# Fitting a nanobody to an oyster H15 domain

A single proline, tucked between two lysines and the start of the first helix, marks one edge of this site. The target is the H15 domain of sperm-specific H1/protamine-like protein type 2 from Ostrea edulis, and the binder is a 123-residue nanobody. Every structure and outcome here is computed, not measured.

Target sequence: KKPTTLSMIVAAITAMKNRKGSSVQAIRKYILANNKGINTSHLGSAMKLAFAKGLKSGVLVRLKTSAGASGATGSFRVGK

Starting nanobody: DVQLVESGGGLVQPGGSLRLSCAASGRTSSIKTMGWFRQAPGKEREFIGAILVVVDDTYYALSEKGRFTISRDNSKNTLYLQMNSLRPEDTAVYYCAANKGYYLSISEYFDYWGQGTLVTVSS

A model of the two together, with the target as the first chain:
């Protein structure tokens, strides 16, 4: 079973244990290093959609320092 | 409080299949993530996979190369683990676990645990 991009993002943030959240760049690197079969040419757009889904559902939240950011930019943590 | 009870373990031949169930009861509306771990004799507890309940997304450990499928019956608060093509190295106690956040893969983030169900894969 292939994991969804959102689940890979959540797994990355959880595994990095960064209380100040994780940047998109750090999350991307973790996904590429820890999952096989990732289509690198499409990962960026998949992550953009996944961040949107995560924000809408409350699974992900932006850090306060990223309050003005949009899309797949800035830093995120998992929601509560 | 949340209580988790696993069932469906037993003896199965190599190459066989088995479906484990985990019934959740109590304050189940607080659960955001449900998943499966296993522990073979003499080894550390190993993450298998989990579901993020609100978005119905699943995540599997890299080591589980498509032989296992996690699913959920939310009308019964039941989590399933379908295991196919079983091998002797899959012999372990299988645990259902849950947390009230969106945490995956790391056992320390799971607040609720079942008592486990034994799966033995042997000819």
């Amino acid at each position: 079973k292939k994991p969804t991009t959102l689940s890979m993002i959540v797994a990355a943030i959880t595994a990095m244990k960064n209380r100040k959240g994780s940047s998109v760049q750090a999350i991307r690197k973790y996904i590429l290093a820890n999952n096989k079969g990732i289509n690198t040419s499409h990962l960026g757009s998949a992550m953009k959609l996944a961040f949107a889904k995560g924000l809408k559902s409350g699974v992900l939240v932006r850090l306060k320092t990223s309050a003005g950011a949009s899309g797949a930019t800035g830093s995120f943590r998992v929601g509560k | 409080d949340v209580q988790l009870v696993e069932s469906g373990g037993g003896l199965v031949q190599p190459g066989g299949s088995l479906r484990l169930s985990c019934a959740a009861s109590g304050r189940t509306s607080s659960i955001k993530t449900m998943g499966w771990f296993r522990q073979a004799p003499g080894k550390e507890r190993e993450f298998i996979g989990a579901i993020l309940v609100v978005v119905d997304d699943t995540y599997y450990a890299l080591s589980e190369k498509g032989r296992f499928t996690i699913s959920r019956d939310n009308s019964k608060n039941t989590l399933y683990l379908q295991m196919n093509s079983l091998r002797p190295e899959d012999t372990a106690v299988y645990y259902c676990a849950a947390n009230k956040g969106y945490y995956l893969s790391i056992s320390e983030y799971f607040d609720y645990w079942g008592q486990g169900t034994l799966v033995t894969v042997s000819s």

Numbering runs sequentially along each chain, with no antibody scheme. That proline is the target's Pro3, and the binder's Tyr59, in the CDR2 loop, lies across it and the helix residues Ser7, Met8 and Ala11. Nearby, binder Asp57 hydrogen-bonds to target Thr4 and forms a salt bridge with Lys53. The CDR3 loop covers more of the helix, at target Val10, Ala11 and Thr14, and reaches Val59, Val78 and Gly79.

Each round starts from the best design so far and is compared with it.

## Across the three binding loops

Round 1. Would Lys32Gln + Val55Met make the nanobody better or worse at binding?

Prediction: Worse, so the starting design stays.

Binder Val55 rests against target Leu6, Lys53 and Val59, while binder Lys32 grazes Lys80. The variant has no reliable placement on the target. A long methionine may fit poorly where a compact valine sits, but the two changes cannot be separated.

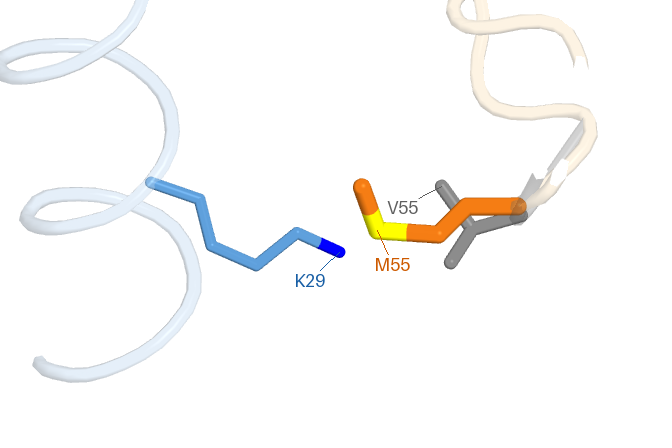
Val55Met near target Lys29, with the old binder laid onto the new pose, the old side chain in gray, the new one in orange and the target in blue. Dashes in these pictures mark polar contacts in a single prediction; a bond that most other predictions lack is treated as absent in the text.

Round 2. Would you keep Ser107Ala or drop it?

Prediction: Either way, as binding hardly shifts. Serine stays.

Neither side chain touches the target steadily from this CDR3 position, so the hydroxyl seems dispensable. Elsewhere, binder Glu64 gains a salt bridge with target Lys1, while binder Lys32 approaches the like-charged Lys80.

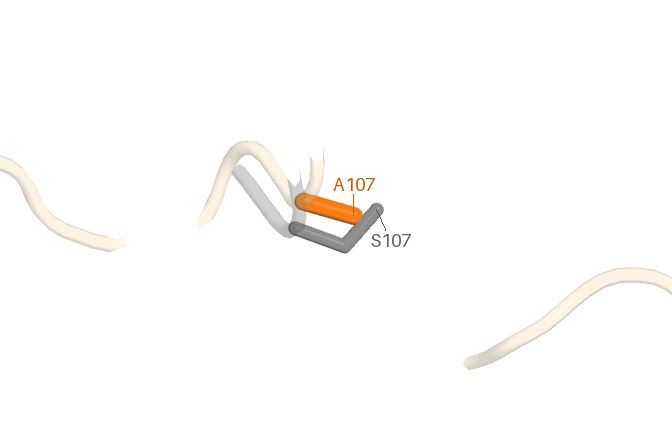
Ser107Ala, with no target residue close enough to draw.

Round 3. Does Val53Trp + Tyr103Ser bind more tightly or more loosely than the best design so far?

Prediction: More loosely, and neither change is kept.

Binder Val53 has no steady partner, whereas the ring of Tyr103 lies against target Thr14 and Val78. Serine probably cannot cover that surface, but the variant's position is uncertain, and the added tryptophan could also be responsible.

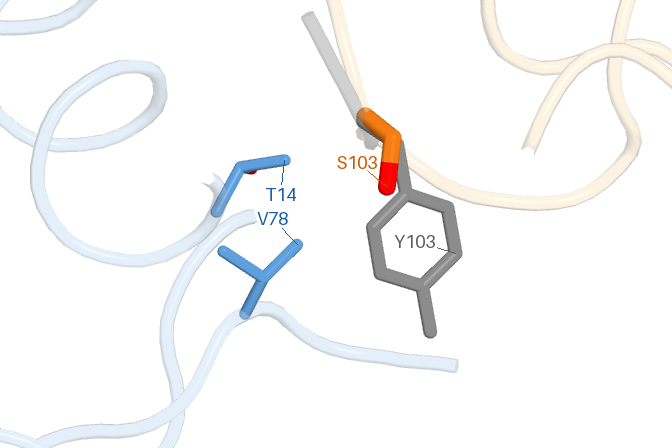
Tyr103Ser beside target Thr14 and Val78.

## CDR2 and its CDR3 neighbours

Round 4. If Val54Thr + Asp56Gly were the only difference, would binding remain the same?

Prediction: No, it would increase greatly. Both changes enter the best design so far.

Binder Val54 brushes target Ser57 and Val59, and the more polar Thr54 brushes only Val59. Position 56 has no steady contact before or after. The gains lie elsewhere: binder Asp57 meets target Leu6, binder Thr58 forms a backbone-to-backbone hydrogen bond with Thr4, and binder Leu62 reaches Asn35. The loop may be settling differently.

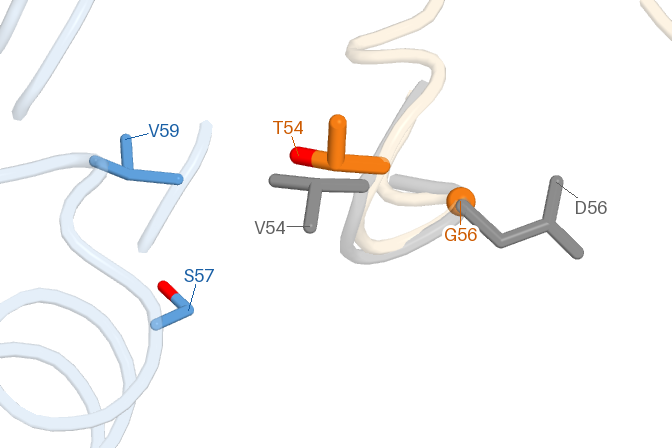
Val54Thr + Asp56Gly near target Ser57 and Val59.

Round 5. What does Gly56Asp + Ser105Gly do to binding?

Prediction: Nothing notable, so Gly56 and Ser105 remain.

Neither position holds a steady contact in either form. The gains of round 4 disappear, while binder Val55 meets target Leu6 and binder Glu64 and Gly66 engage Lys1. This suggests that Gly56 is not essential, and that those gained contacts do not fully explain the earlier jump.

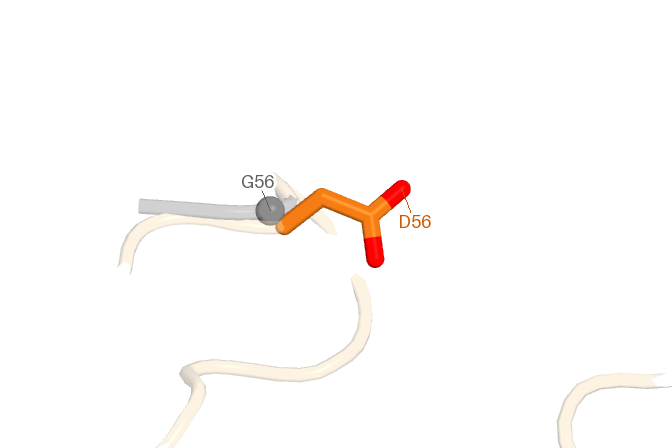
Gly56Asp, with no target residue within drawing range.

Round 6. Does binding rise after Thr58Gln + Leu104Phe?

Prediction: No, it stays flat, and the pair is set aside.

Like leucine, binder Phe104 covers target Ser7, Val10 and Ala11, and it adds a backbone hydrogen bond to Thr14. Binder Gln58 retains the backbone bond to target Ser7 but loses the one to Thr4. The helix face appears to accept another hydrophobic side chain, though gains and losses may be cancelling.

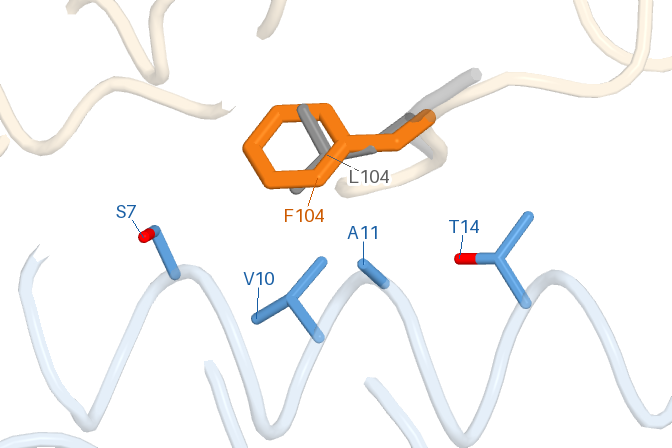
Leu104Phe against target Ser7, Val10, Ala11 and Thr14.

Round 7. On its own, would Val53Trp leave the nanobody worse at gripping the target, or better?

Prediction: Worse, so valine stays.

Neither residue touches the target steadily, yet CDR2 loses contacts: binder Val55 with target Lys53, Asp57 with Leu6, and Thr58 with Thr4. The bulky ring plausibly disturbs the loop. Because this change is unfavorable alone, round 3 cannot be pinned on Tyr103Ser.

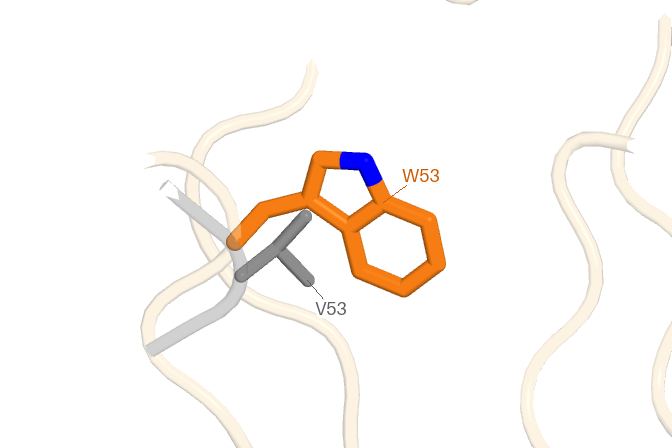
Val53Trp, with no target residue near enough to show.

Round 8. Is Thr58Val one to keep or to drop?

Prediction: Keep it, as binding improves. It joins the best design so far.

Valine preserves threonine's branched shape but swaps its hydroxyl for a methyl. The backbone hydrogen bonds to target Thr4 and Ser7 persist, and binder Tyr60 now leans on Pro3. Valine's liking for an extended backbone may steady this stretch alongside the target's N-terminus.

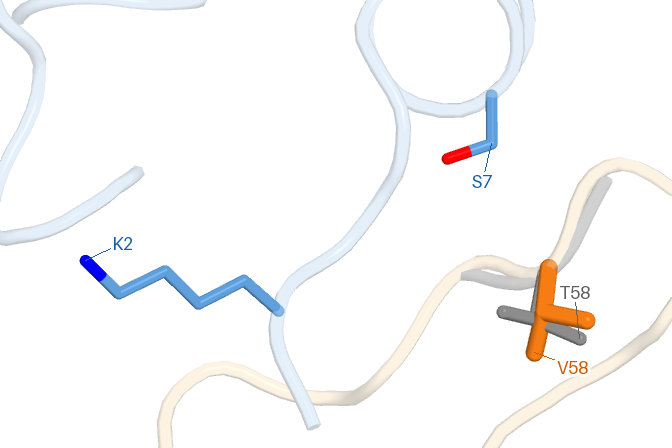
Thr58Val near target Lys2 and Ser7.

## The first helix and the C-terminal edge

Round 9. Does the Gly101Ala variant hold the target more tightly or more loosely?

Prediction: Neither, so glycine is retained.

Binder Gly101 has no steady contact, while alanine reaches target Lys80, and neighbouring Tyr102 gains a backbone bond with target Gly79. Meanwhile, binder Val58 loses its bond to Thr4 and Tyr60 leaves Lys2 and Pro3. One end of the interface seems to gain at the other's expense.

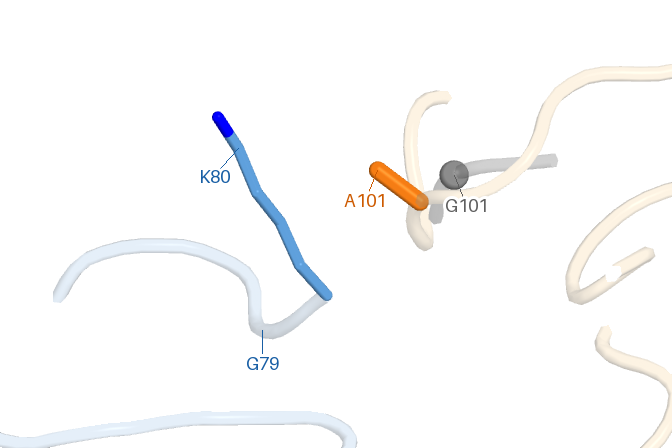
Gly101Ala beside target Gly79 and Lys80.

Round 10. With Gly101Ala + Ser105Asn as the only difference, would binding stay the same?

Prediction: Yes, about the same. Neither change is carried forward.

Alanine again meets target Lys80, and the longer Asn105 rests on target Ala11, which serine only skims. But binder Asp57 leaves Leu6 and Val58 loses its Thr4 bond, which looks like a similar trade.

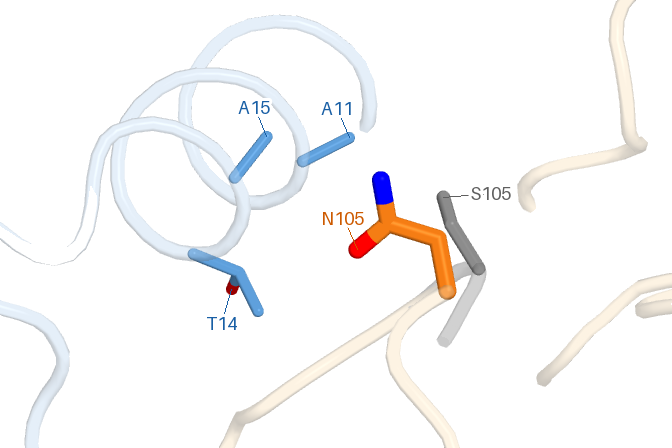
Ser105Asn near target Ala11, Thr14 and Ala15.

Round 11. What effect does Leu104Trp have on binding?

Prediction: It weakens binding sharply, and leucine stays.

Binder Leu104 sits on target Ser7, Val10 and Ala11. With tryptophan, no convincing complex emerges. These short target side chains let a partner come close to the helix, and since phenylalanine is tolerated in round 6, the larger double ring probably exceeds the available room.

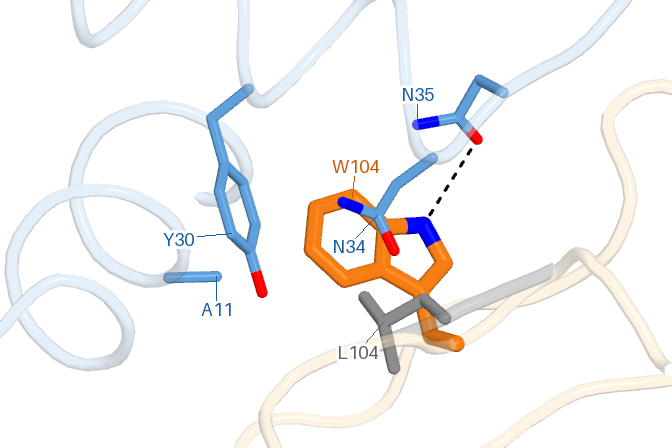
Leu104Trp near target Ala11, Tyr30, Asn34 and Asn35, with the old binder laid onto the new pose.

Round 12. Does Tyr59Ile raise binding?

Prediction: No, binding falls steeply. Tyrosine stays.

The binder's Tyr59 spans target Pro3, Ser7, Met8 and Ala11, and with isoleucine the nanobody cannot be placed with confidence. Aromatic rings pair well with proline rings and methionine sulfur. Isoleucine is hydrophobic too, but likely lacks the flat face and reach this patch needs.

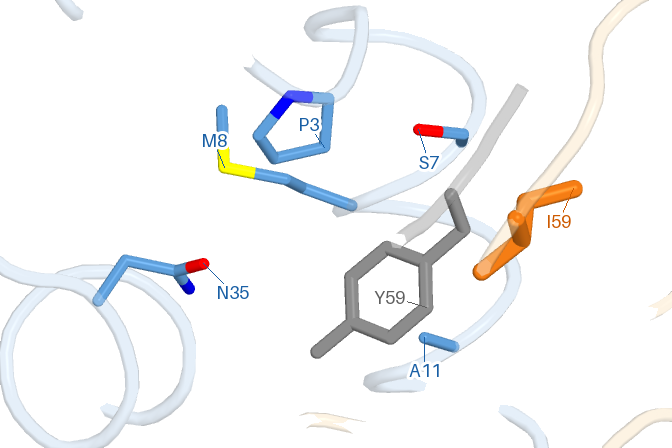
Tyr59Ile among target Pro3, Ser7, Met8, Ala11 and Asn35.

Round 13. Would Tyr102Trp make this a better binder or a worse one?

Prediction: Slightly better, and the variant becomes the best design so far.

Both rings lie against target Val59, Val78 and Gly79. The broader tryptophan may cover this nonpolar patch a little more fully. Binder Lys32 also gains a hydrogen bond to the backbone of target Lys80.

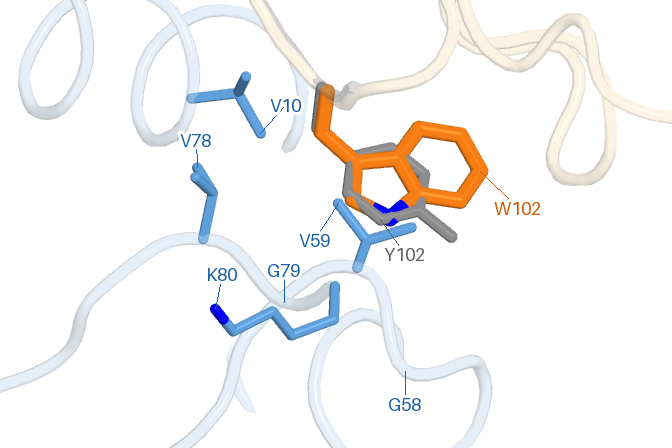
Tyr102Trp with target Val10, Gly58, Val59, Val78, Gly79 and Lys80.

Round 14. With Trp102 next door, would you keep or drop Gly101Ala?

Prediction: Either would do, as binding holds level. Glycine remains.

Alanine adds the contact with target Lys80 that glycine lacks, and the backbone of binder Trp102 bonds to that of Gly79. In exchange, binder Val55 leaves target Lys53 and Val59, and Leu52 shifts from Val10 to Leu6. Again, a CDR3 gain seems offset in CDR2.

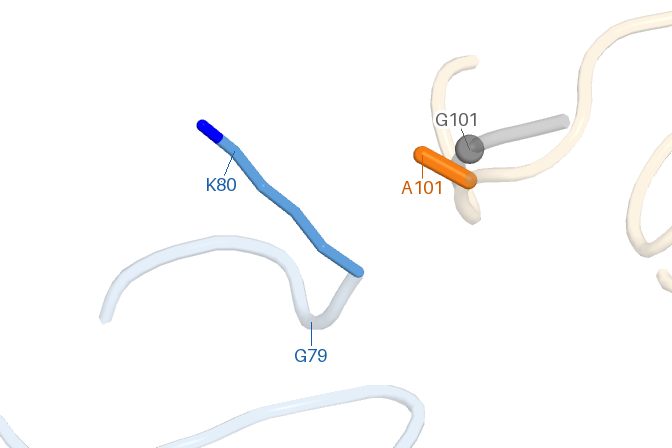
Gly101Ala next to target Gly79 and Lys80.

## Where CDR2 and CDR3 share the helix

Round 15. Does Asp57Tyr + Leu104Ser tighten or loosen binding?

Prediction: It loosens binding greatly, and both changes are discarded.

Binder Asp57 hydrogen-bonds to target Thr4, touches Leu6 and pairs with Lys53, while Leu104 covers Val10 and Ala11. The variant has no dependable pose. Tyrosine removes the negative charge and serine removes hydrophobic surface, and either loss could be to blame.

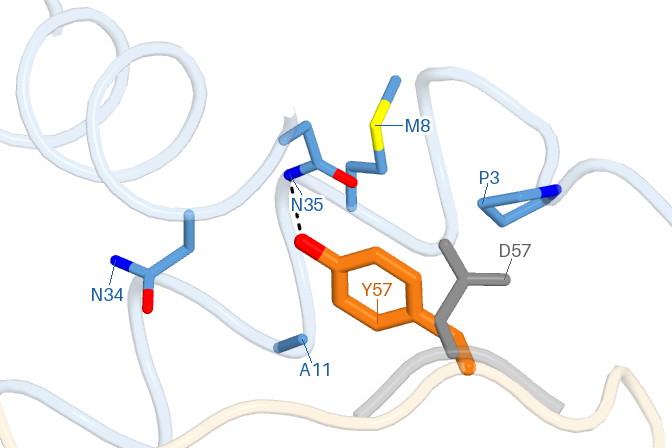
Asp57Tyr near target Pro3, Met8, Ala11, Asn34 and Asn35, with the old binder laid onto the new pose.

Round 16. Would binding be unchanged if only Leu104Asn + Tyr109Asp were introduced?

Prediction: No, it would drop a long way. The best design so far stands.

Binder Leu104 lies on target Val10 and Ala11, and Tyr109 on Thr14. Their replacements are polar and costly to pull out of water, which may explain why no trustworthy arrangement appears on this largely nonpolar face. Their separate effects are unknown.

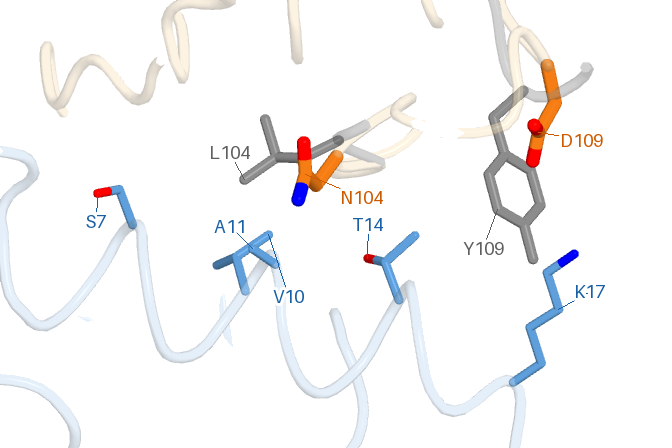
Leu104Asn + Tyr109Asp with target Ser7, Val10, Ala11, Thr14 and Lys17.

Round 17. What happens to binding with Tyr59His + Trp102Thr?

Prediction: It becomes much weaker, so neither change stays.

Binder Tyr59 covers the target's Pro3 and Met8 patch, and Trp102 the patch around Val59 and Val78. Both replacements are smaller and more polar, and the variant's placement is unresolved. Reduced coverage is a plausible cause, at either site or both.

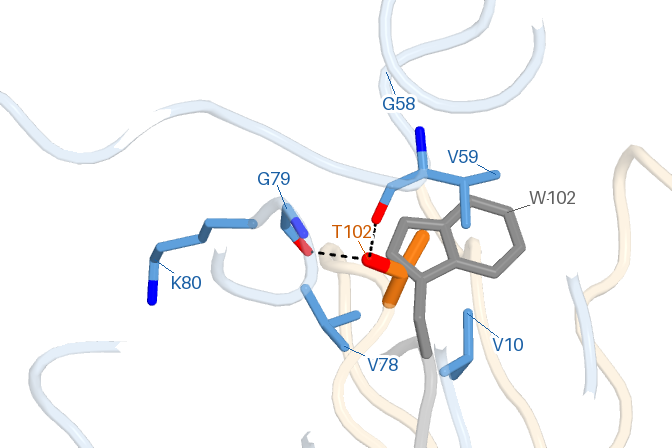
Trp102Thr with target Val10, Gly58, Val59, Val78, Gly79 and Lys80.

Round 18. Does binding go up after Asp57Phe + Leu104His?

Prediction: No, it falls heavily, and the pair is dropped.

Phenylalanine cannot reproduce aspartate's salt bridge to target Lys53 or its hydrogen bond to Thr4. Histidine brings polar nitrogens to where leucine covers target Val10 and Ala11. The new contacts are too uncertain to read, and neither change can be singled out.

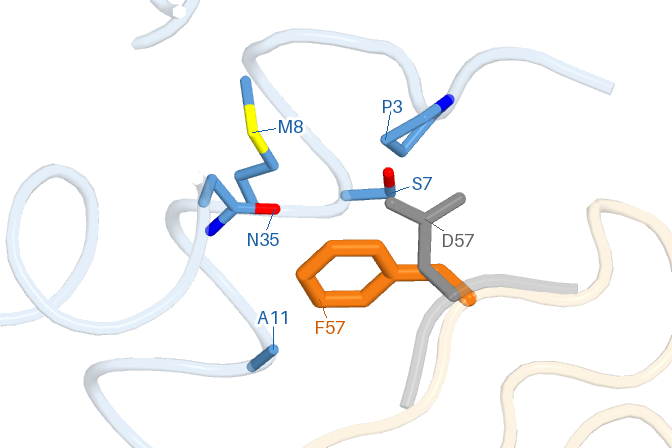
Asp57Phe near target Pro3, Ser7, Met8, Ala11 and Asn35, with the old binder laid onto the new pose.

## The whole interface

The best design overall comes from round 13 and carries Val54Thr + Asp56Gly + Thr58Val + Tyr102Trp. It is predicted to bind far better than the start, with moderate confidence in the modelled interface.

Final nanobody: DVQLVESGGGLVQPGGSLRLSCAASGRTSSIKTMGWFRQAPGKEREFIGAILVTVGDVYYALSEKGRFTISRDNSKNTLYLQMNSLRPEDTAVYYCAANKGWYLSISEYFDYWGQGTLVTVSS

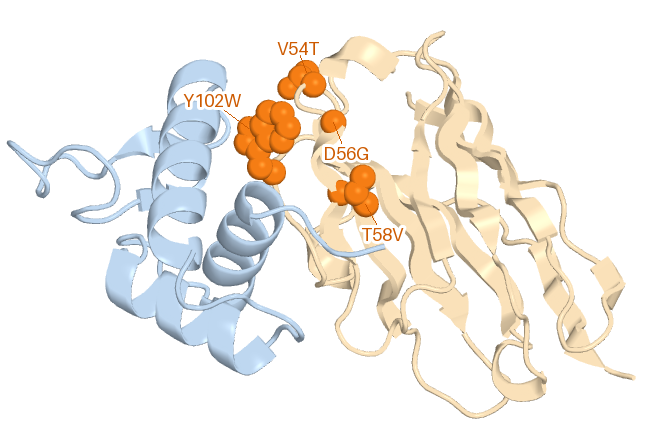
The final complex, with the target in pale blue, the binder in pale orange and the side chains that differ from the start as orange spheres.

The predictions favor well-sized hydrophobic cover for the target's first helix and the valines beside it. That means tyrosine at binder position 59, over target Pro3 and Met8, and leucine at 104, over Val10 and Ala11, where phenylalanine also seems acceptable. At 102 they favor a large aromatic, with tryptophan slightly ahead of tyrosine. Binder Tyr103 and Tyr109 cover target Thr14, and Asp57 answers the charge of Lys53, though none of these three is tested alone.

Within CDR2, the predictions favor Thr54 with Gly56, and valine at 58, where the backbone does the hydrogen bonding. They argue against tryptophan at 53 or 104, isoleucine at 59, and combinations that put polar residues on the nonpolar patches or remove the charge at 57. Extra contacts from positions 101 and 105 bring no predicted benefit when CDR2 gives up contacts in return.